KhpA is a bacterial RNA-binding protein. Its site here lay across two helical stretches, where aromatic and aliphatic side chains sit among small residues and a few charged ones.

Target sequence: MKDFVEYAVRALVDLPDEVSVEETVGEHEMAYRVKVHPTDLGKVIGRQGRTIQSLRGLLSGAAARQGKRGALELIEPPEGVPSGNGIAAS

Starting minibinder, 68 residues: SEQTLKSLLRNLVRTAQGRSHEQVKEVLGVLKKMYAEFVRDVKAMGIKDPEVFDLLAKLKQIIEDLDN

This is the structural model for those sequences.
Amino acid sequence: MKDFVEYAVRALVDLPDEVSVEETVGEHEMAYRVKVHPTDLGKVIGRQGRTIQSLRGLLSGAAARQGKRGALELIEPPEGVPSGNGIAAS
Amino acid sequence: SEQTLKSLLRNLVRTAQGRSHEQVKEVLGVLKKMYAEFVRDVKAMGIKDPEVFDLLAKLKQIIEDLDN
Repeated sequence: MKDFVEYAVRALVDLPDEVSVEETVGEHEMAYRVKVHPTDLGKVIGRQGRTIQSLRGLLSGAAARQGKRGALELIEPPEGVPSGNGIAAS
Repeated sequence: SEQTLKSLLRNLVRTAQGRSHEQVKEVLGVLKKMYAEFVRDVKAMGIKDPEVFDLLAKLKQIIEDLDN
């Protein structure tokens, strides 16, 4: 499933080498945290969120074939933050 | 790898075939982009596997059925 999410996101962006996907597996759910280059955020989200909703729909369908629920979150790291993604530094 | 790409393509086709017409229409934009990427990767990797081309044809047909 991670490879499926990675391939789908790489197909949407201009900088596929900057795509990373982190899989978290729950009891009956699979969550995917997706990072892309900041210039590609809009390409993954799409107009009015249509693209990311479509991507979530494909993920849900693929996860259901394995008897699980799929979730996808696009991680938006702050640009210009000097120390990485700023998780602790808000 | 060729096997990873074939598995991804097979999974996508089966996922699209398992959805209703209305559900596939909602994801059509993403399907088109993935199809283009698959075609590009198949050419770049020199894949000759007829099953891969059969899967690509099925995905193309699914997209065309919804575009019309």

Every structure and effect came from comparing predicted complexes, and none was measured. Each variant was built on the current lead, initially the starting design, and judged against it.

## Variant 1: F38Q

The modeled complex suggested that F38Q greatly loosened binding. In binder helix 2, F38 had rested against target Y7 and hydrogen-bonded to it through the backbone. Glutamine gave no reliable pose, perhaps because a polar amide replaces ring packing poorly.

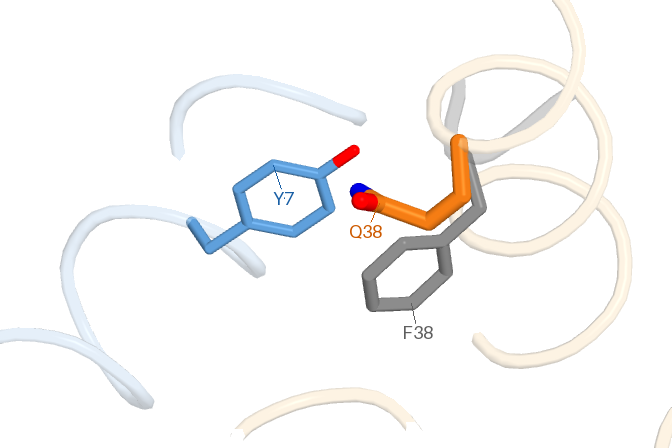
F38Q laid onto the earlier pose near target Y7, with the old side chain gray, the new one orange and target residues blue. Only one of the repeated predictions is pictured each time, with dashes for its possible hydrogen bonds; the discussion ignores those that don't recur across predictions.

## Variant 2: F38D

On this prediction, F38D would make binding much weaker. The binder could not be placed with confidence. Aspartate is short and costly to strip of water, so it probably could not cover target Y7.

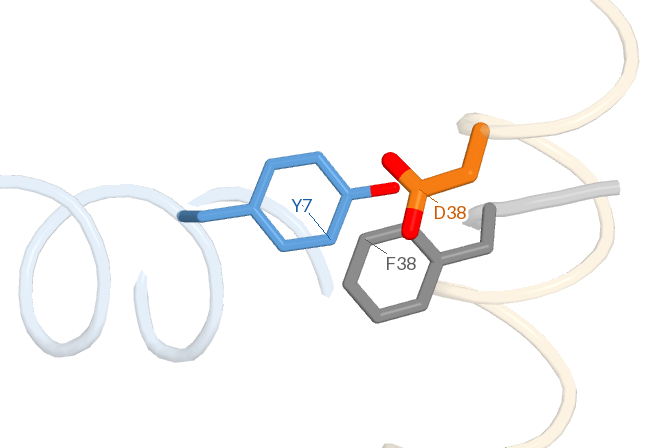
F38D beside target Y7.

## Variant 3: E26S and F38M

The form with E26S and F38M was predicted to perform worse than the current lead. Binder S26, in helix 2, kept the backbone hydrogen bond to target S54, and M38 kept both interactions with target Y7. Methionine may fit less snugly than a ring, but neither substitution was isolated.

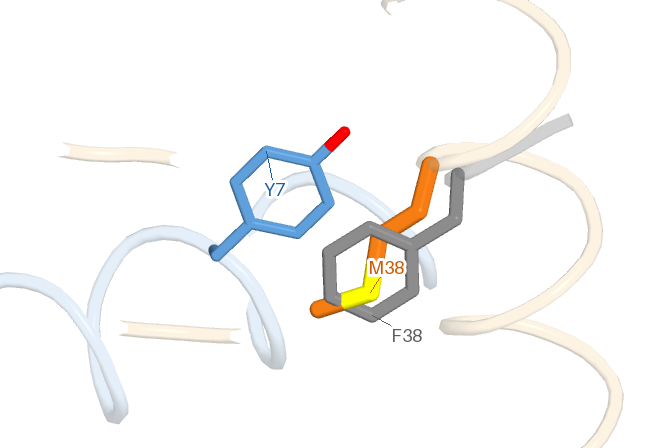
F38M beside target Y7.

## Variant 4: N11D

Modeling suggested that N11D left binding essentially unchanged. In binder helix 1, a hydrogen bond to target R65 became a salt bridge, but packing on target F4 disappeared, along with some contacts elsewhere. The gain and losses may have canceled.

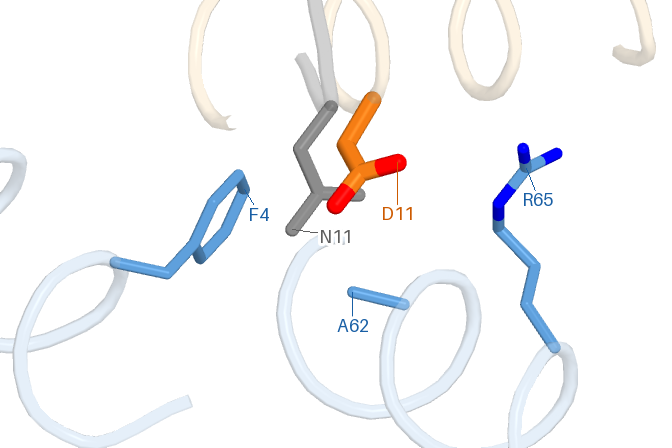
N11D with target F4, A62 and R65.

## Variant 5: L8F and R19E

Together, L8F and R19E were expected to make binding far weaker. Binder L8, in helix 1, had nestled against target D3, F4 and Y7, while loop residue R19 hydrogen-bonded to the backbone of target G57. No dependable pose emerged. Crowding by phenylalanine or loss of arginine's hydrogen-bond donors could have been responsible.

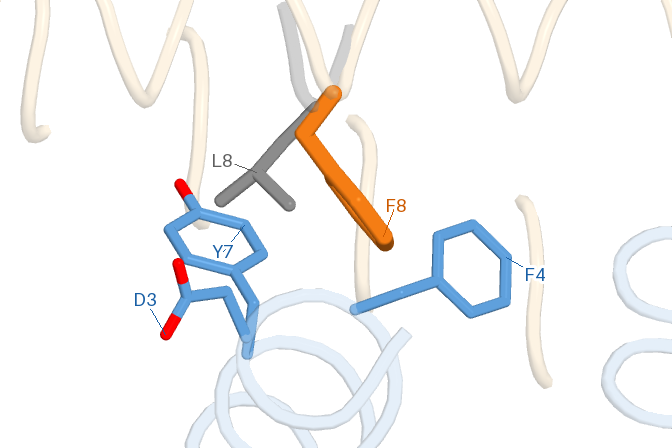
L8F laid onto the earlier pose, with target D3, F4 and Y7.

## Variant 6: L12P

The L12P form performed far worse than the current lead in the prediction. Binder L12 had touched target F4, and the variant had no trustworthy placement. Proline lacks the amide hydrogen a helix needs, so it probably distorted helix 1.

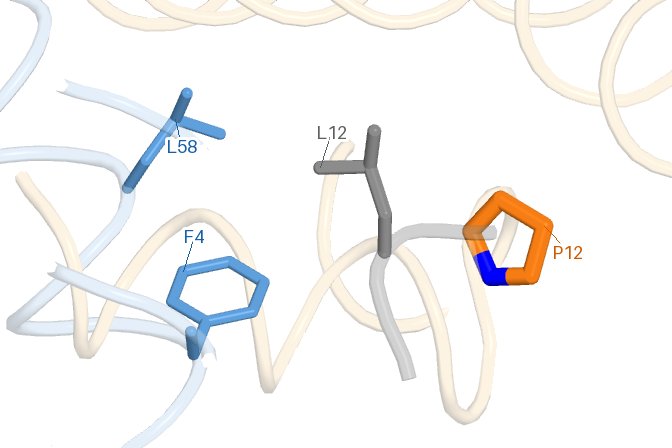
L12P laid onto the earlier pose, with target F4 and L58.

## Variant 7: F38W

The model indicated that F38W sharply loosened binding. Its pose was uncertain, so aromatic character alone was apparently insufficient. The larger indole may not fit where phenylalanine met target Y7.

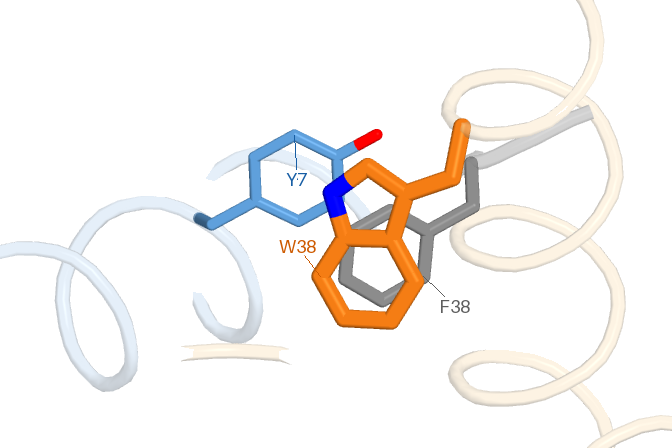
F38W beside target Y7.

## Variant 8: R19Q and E26L

As computed, R19Q with E26L would make binding about the same. Binder Q19 still hydrogen-bonded to the backbone of target G57. Position 26 reached target S54 through its own backbone, which may explain why such a different side chain was tolerated.

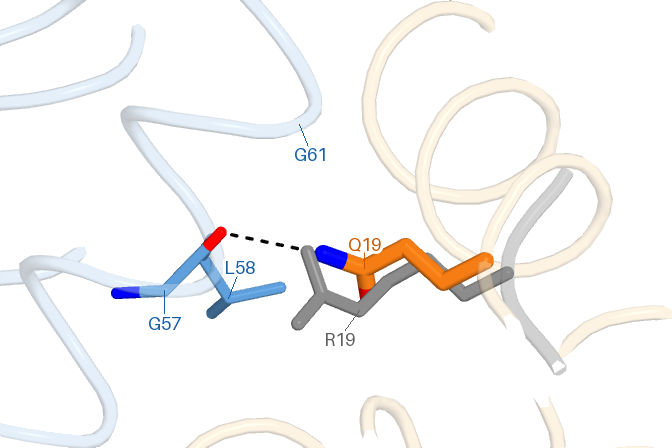
R19Q with target G57, L58 and G61.

## Variant 9: F38I

The F38I form was predicted to fare worse than the current lead, and its placement was unreliable. Isoleucine is hydrophobic, but its branched shape presumably could not match phenylalanine's flat face against target Y7.

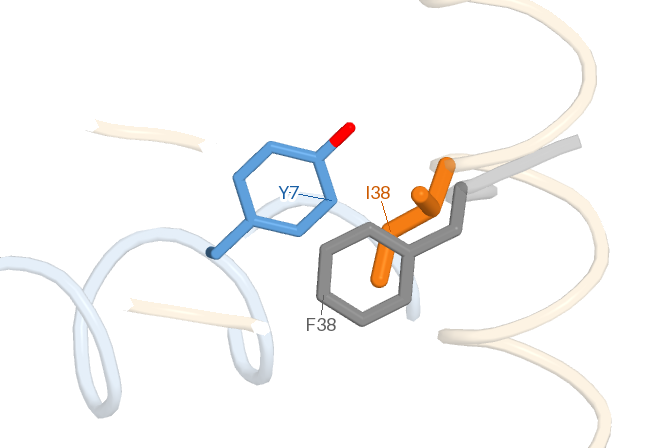
F38I beside target Y7.

## Variant 10: R14W and T15L

The modeled complex suggested that R14W with T15L did not appreciably change binding. In binder helix 1, W14 still lay against target R65, now without a like charge. Binder L15 kept target G61 and A62 and also reached F4. Losses elsewhere, including binder N11 on target F4 and binder L31 on target L58, may have offset this.

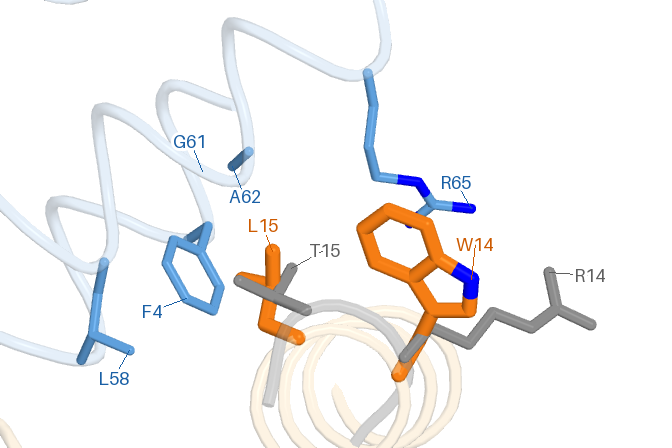
T15L and R14W with target F4, L58, G61, A62 and R65.

## Variant 11: E37K

On this prediction, E37K would make binding stronger, and it became the current lead. In binder helix 2, K37 retained glutamate's contacts with target Y7 and A11 and added packing against target R10. Binder D41 also settled against target Y7, though binder V30 lost target L58. Since lysine and arginine are both positive, the benefit more plausibly came from lysine's long aliphatic stem than from charge pairing.

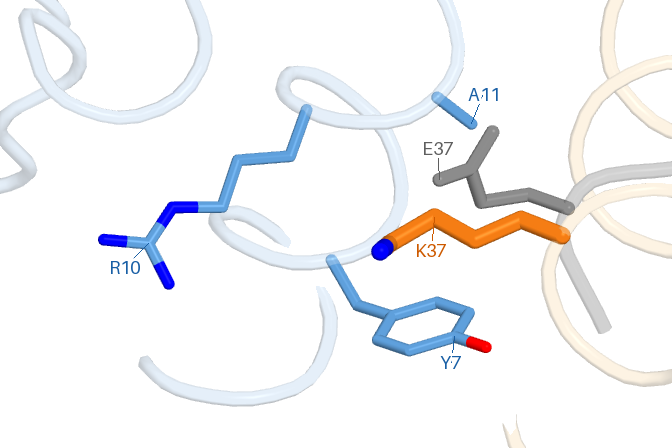
E37K with target Y7, R10 and A11.

## Variant 12: V30Y

The V30Y form was computed to perform far worse than the current lead. Binder V30, in helix 2, had sat against target S54, whereas tyrosine yielded no convincing pose. Its bulk probably prevented the helices from approaching closely.

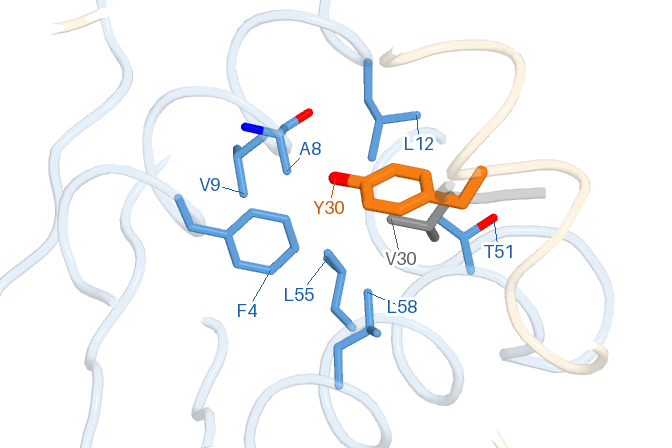
V30Y with target F4, A8, V9, L12, T51, L55 and L58.

## Variant 13: L8I and R19F

Modeling suggested that L8I with R19F tightened binding, and both were carried forward. Binder I8 preserved contacts with target D3, F4 and Y7, and binder T4 gained one with D3. In the loop, F19 exchanged the hydrogen bond to target G57 for packing on target L58 and G61. A ring may suit the open surface over a glycine, although the credit cannot be divided between the substitutions.

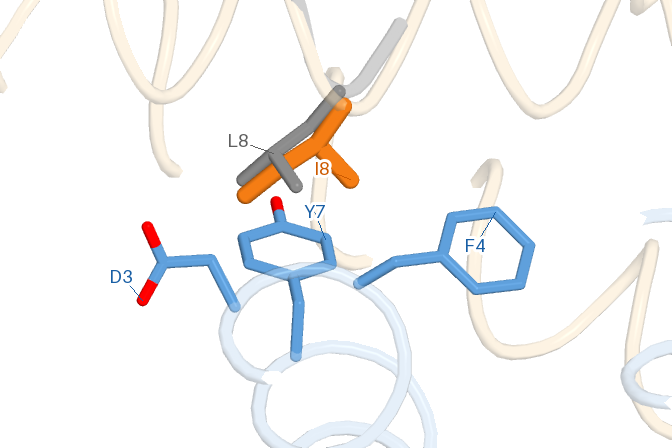
L8I with target D3, F4 and Y7.

## Variant 14: L66G

L66G was expected to make binding stronger, and it joined the current lead. Neither leucine nor glycine at this position in binder helix 3 touched the target consistently, so the contacts did not explain the result.

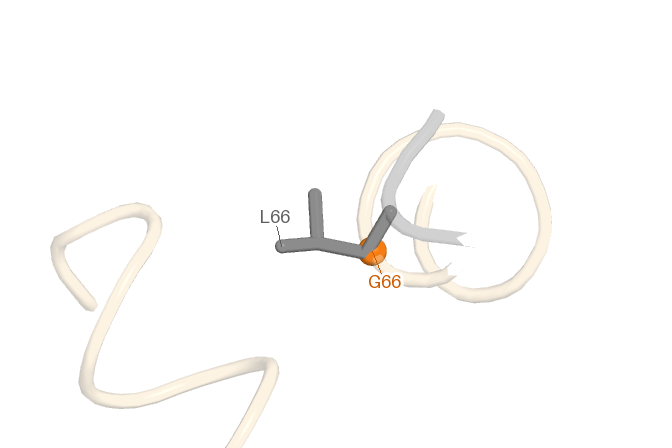
L66G, with no target residue near enough to draw.

## Variant 15: F19Y

The F19Y form performed worse than the current lead in the model. Binder Y19 kept the packing on target L58 and G61 and added a hydrogen bond to the backbone of target G57. That bond may not have repaid the cost of removing water from the hydroxyl.

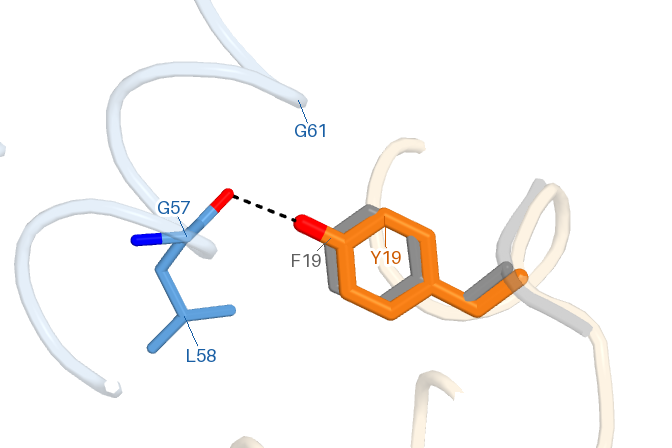
F19Y with target G57, L58 and G61.

## Variant 16: R14E and V27I

The modeled complex suggested that R14E with V27I left binding much as it was. Binder E14 replaced a like-charge pairing with a salt bridge to target R65. In helix 2, however, I27 kept target S54 but lost target L58, which binder V30 and L31 also stopped touching. Better electrostatics may have been balanced by poorer packing.

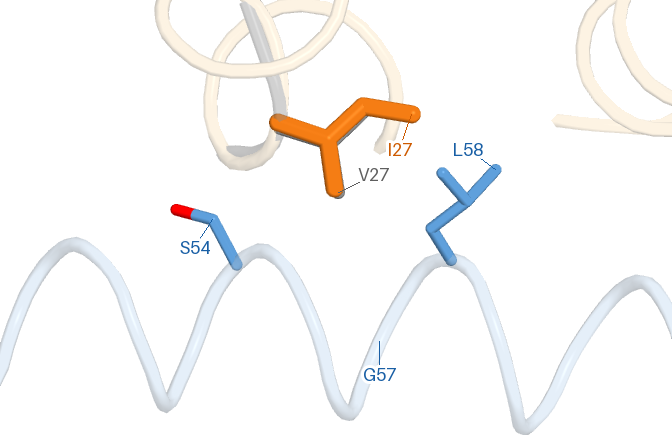
V27I with target S54, G57 and L58.

## Variant 17: K33L

On this prediction, K33L would make little difference to binding. Both side chains reached from binder helix 2 to target L12, suggesting that lysine's stem already supplied the hydrophobic contact.

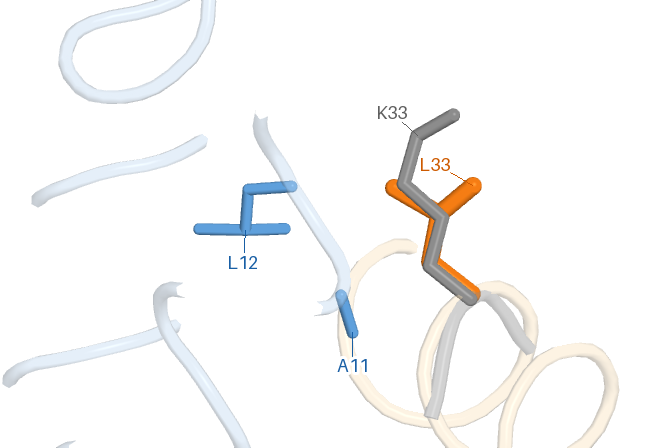
K33L with target A11 and L12.

## The resulting design

Variant 14 was the best overall. It carried L8I, R19F, E37K and L66G, and was predicted to bind far better than the start, with a confidently modeled interface.

Final sequence: SEQTLKSILRNLVRTAQGFSHEQVKEVLGVLKKMYAKFVRDVKAMGIKDPEVFDLLAKLKQIIEDGDN

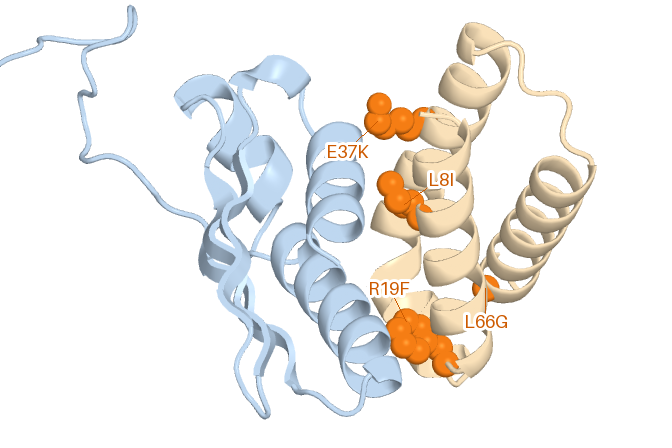
The whole final complex, with the target pale blue, the binder pale orange and side chains that differ from the start as orange spheres.

The predictions favored a binder that covers target F4, Y7 and L58 with closely fitting, mostly nonpolar side chains. Around target Y7, they preferred phenylalanine at binder position 38 to every replacement tried, and lysine to glutamate at 37. Aliphatic residues at binder positions 8 and 12 covered target F4, while binder V27, V30 and L31 met target L58. In the binder loop, F19 was favored in company with I8, and over tyrosine. Glycine at binder position 66 was also favored, for no evident reason.

Binder positions 11, 14, 15, 26 and 33 appeared more permissive, and variants with salt bridges to target R65 brought no net predicted gain. The predictions argued against polar, branched or oversized residues at binder position 38, a bulky ring at 30, proline at 12, and the pairing of L8F with R19E.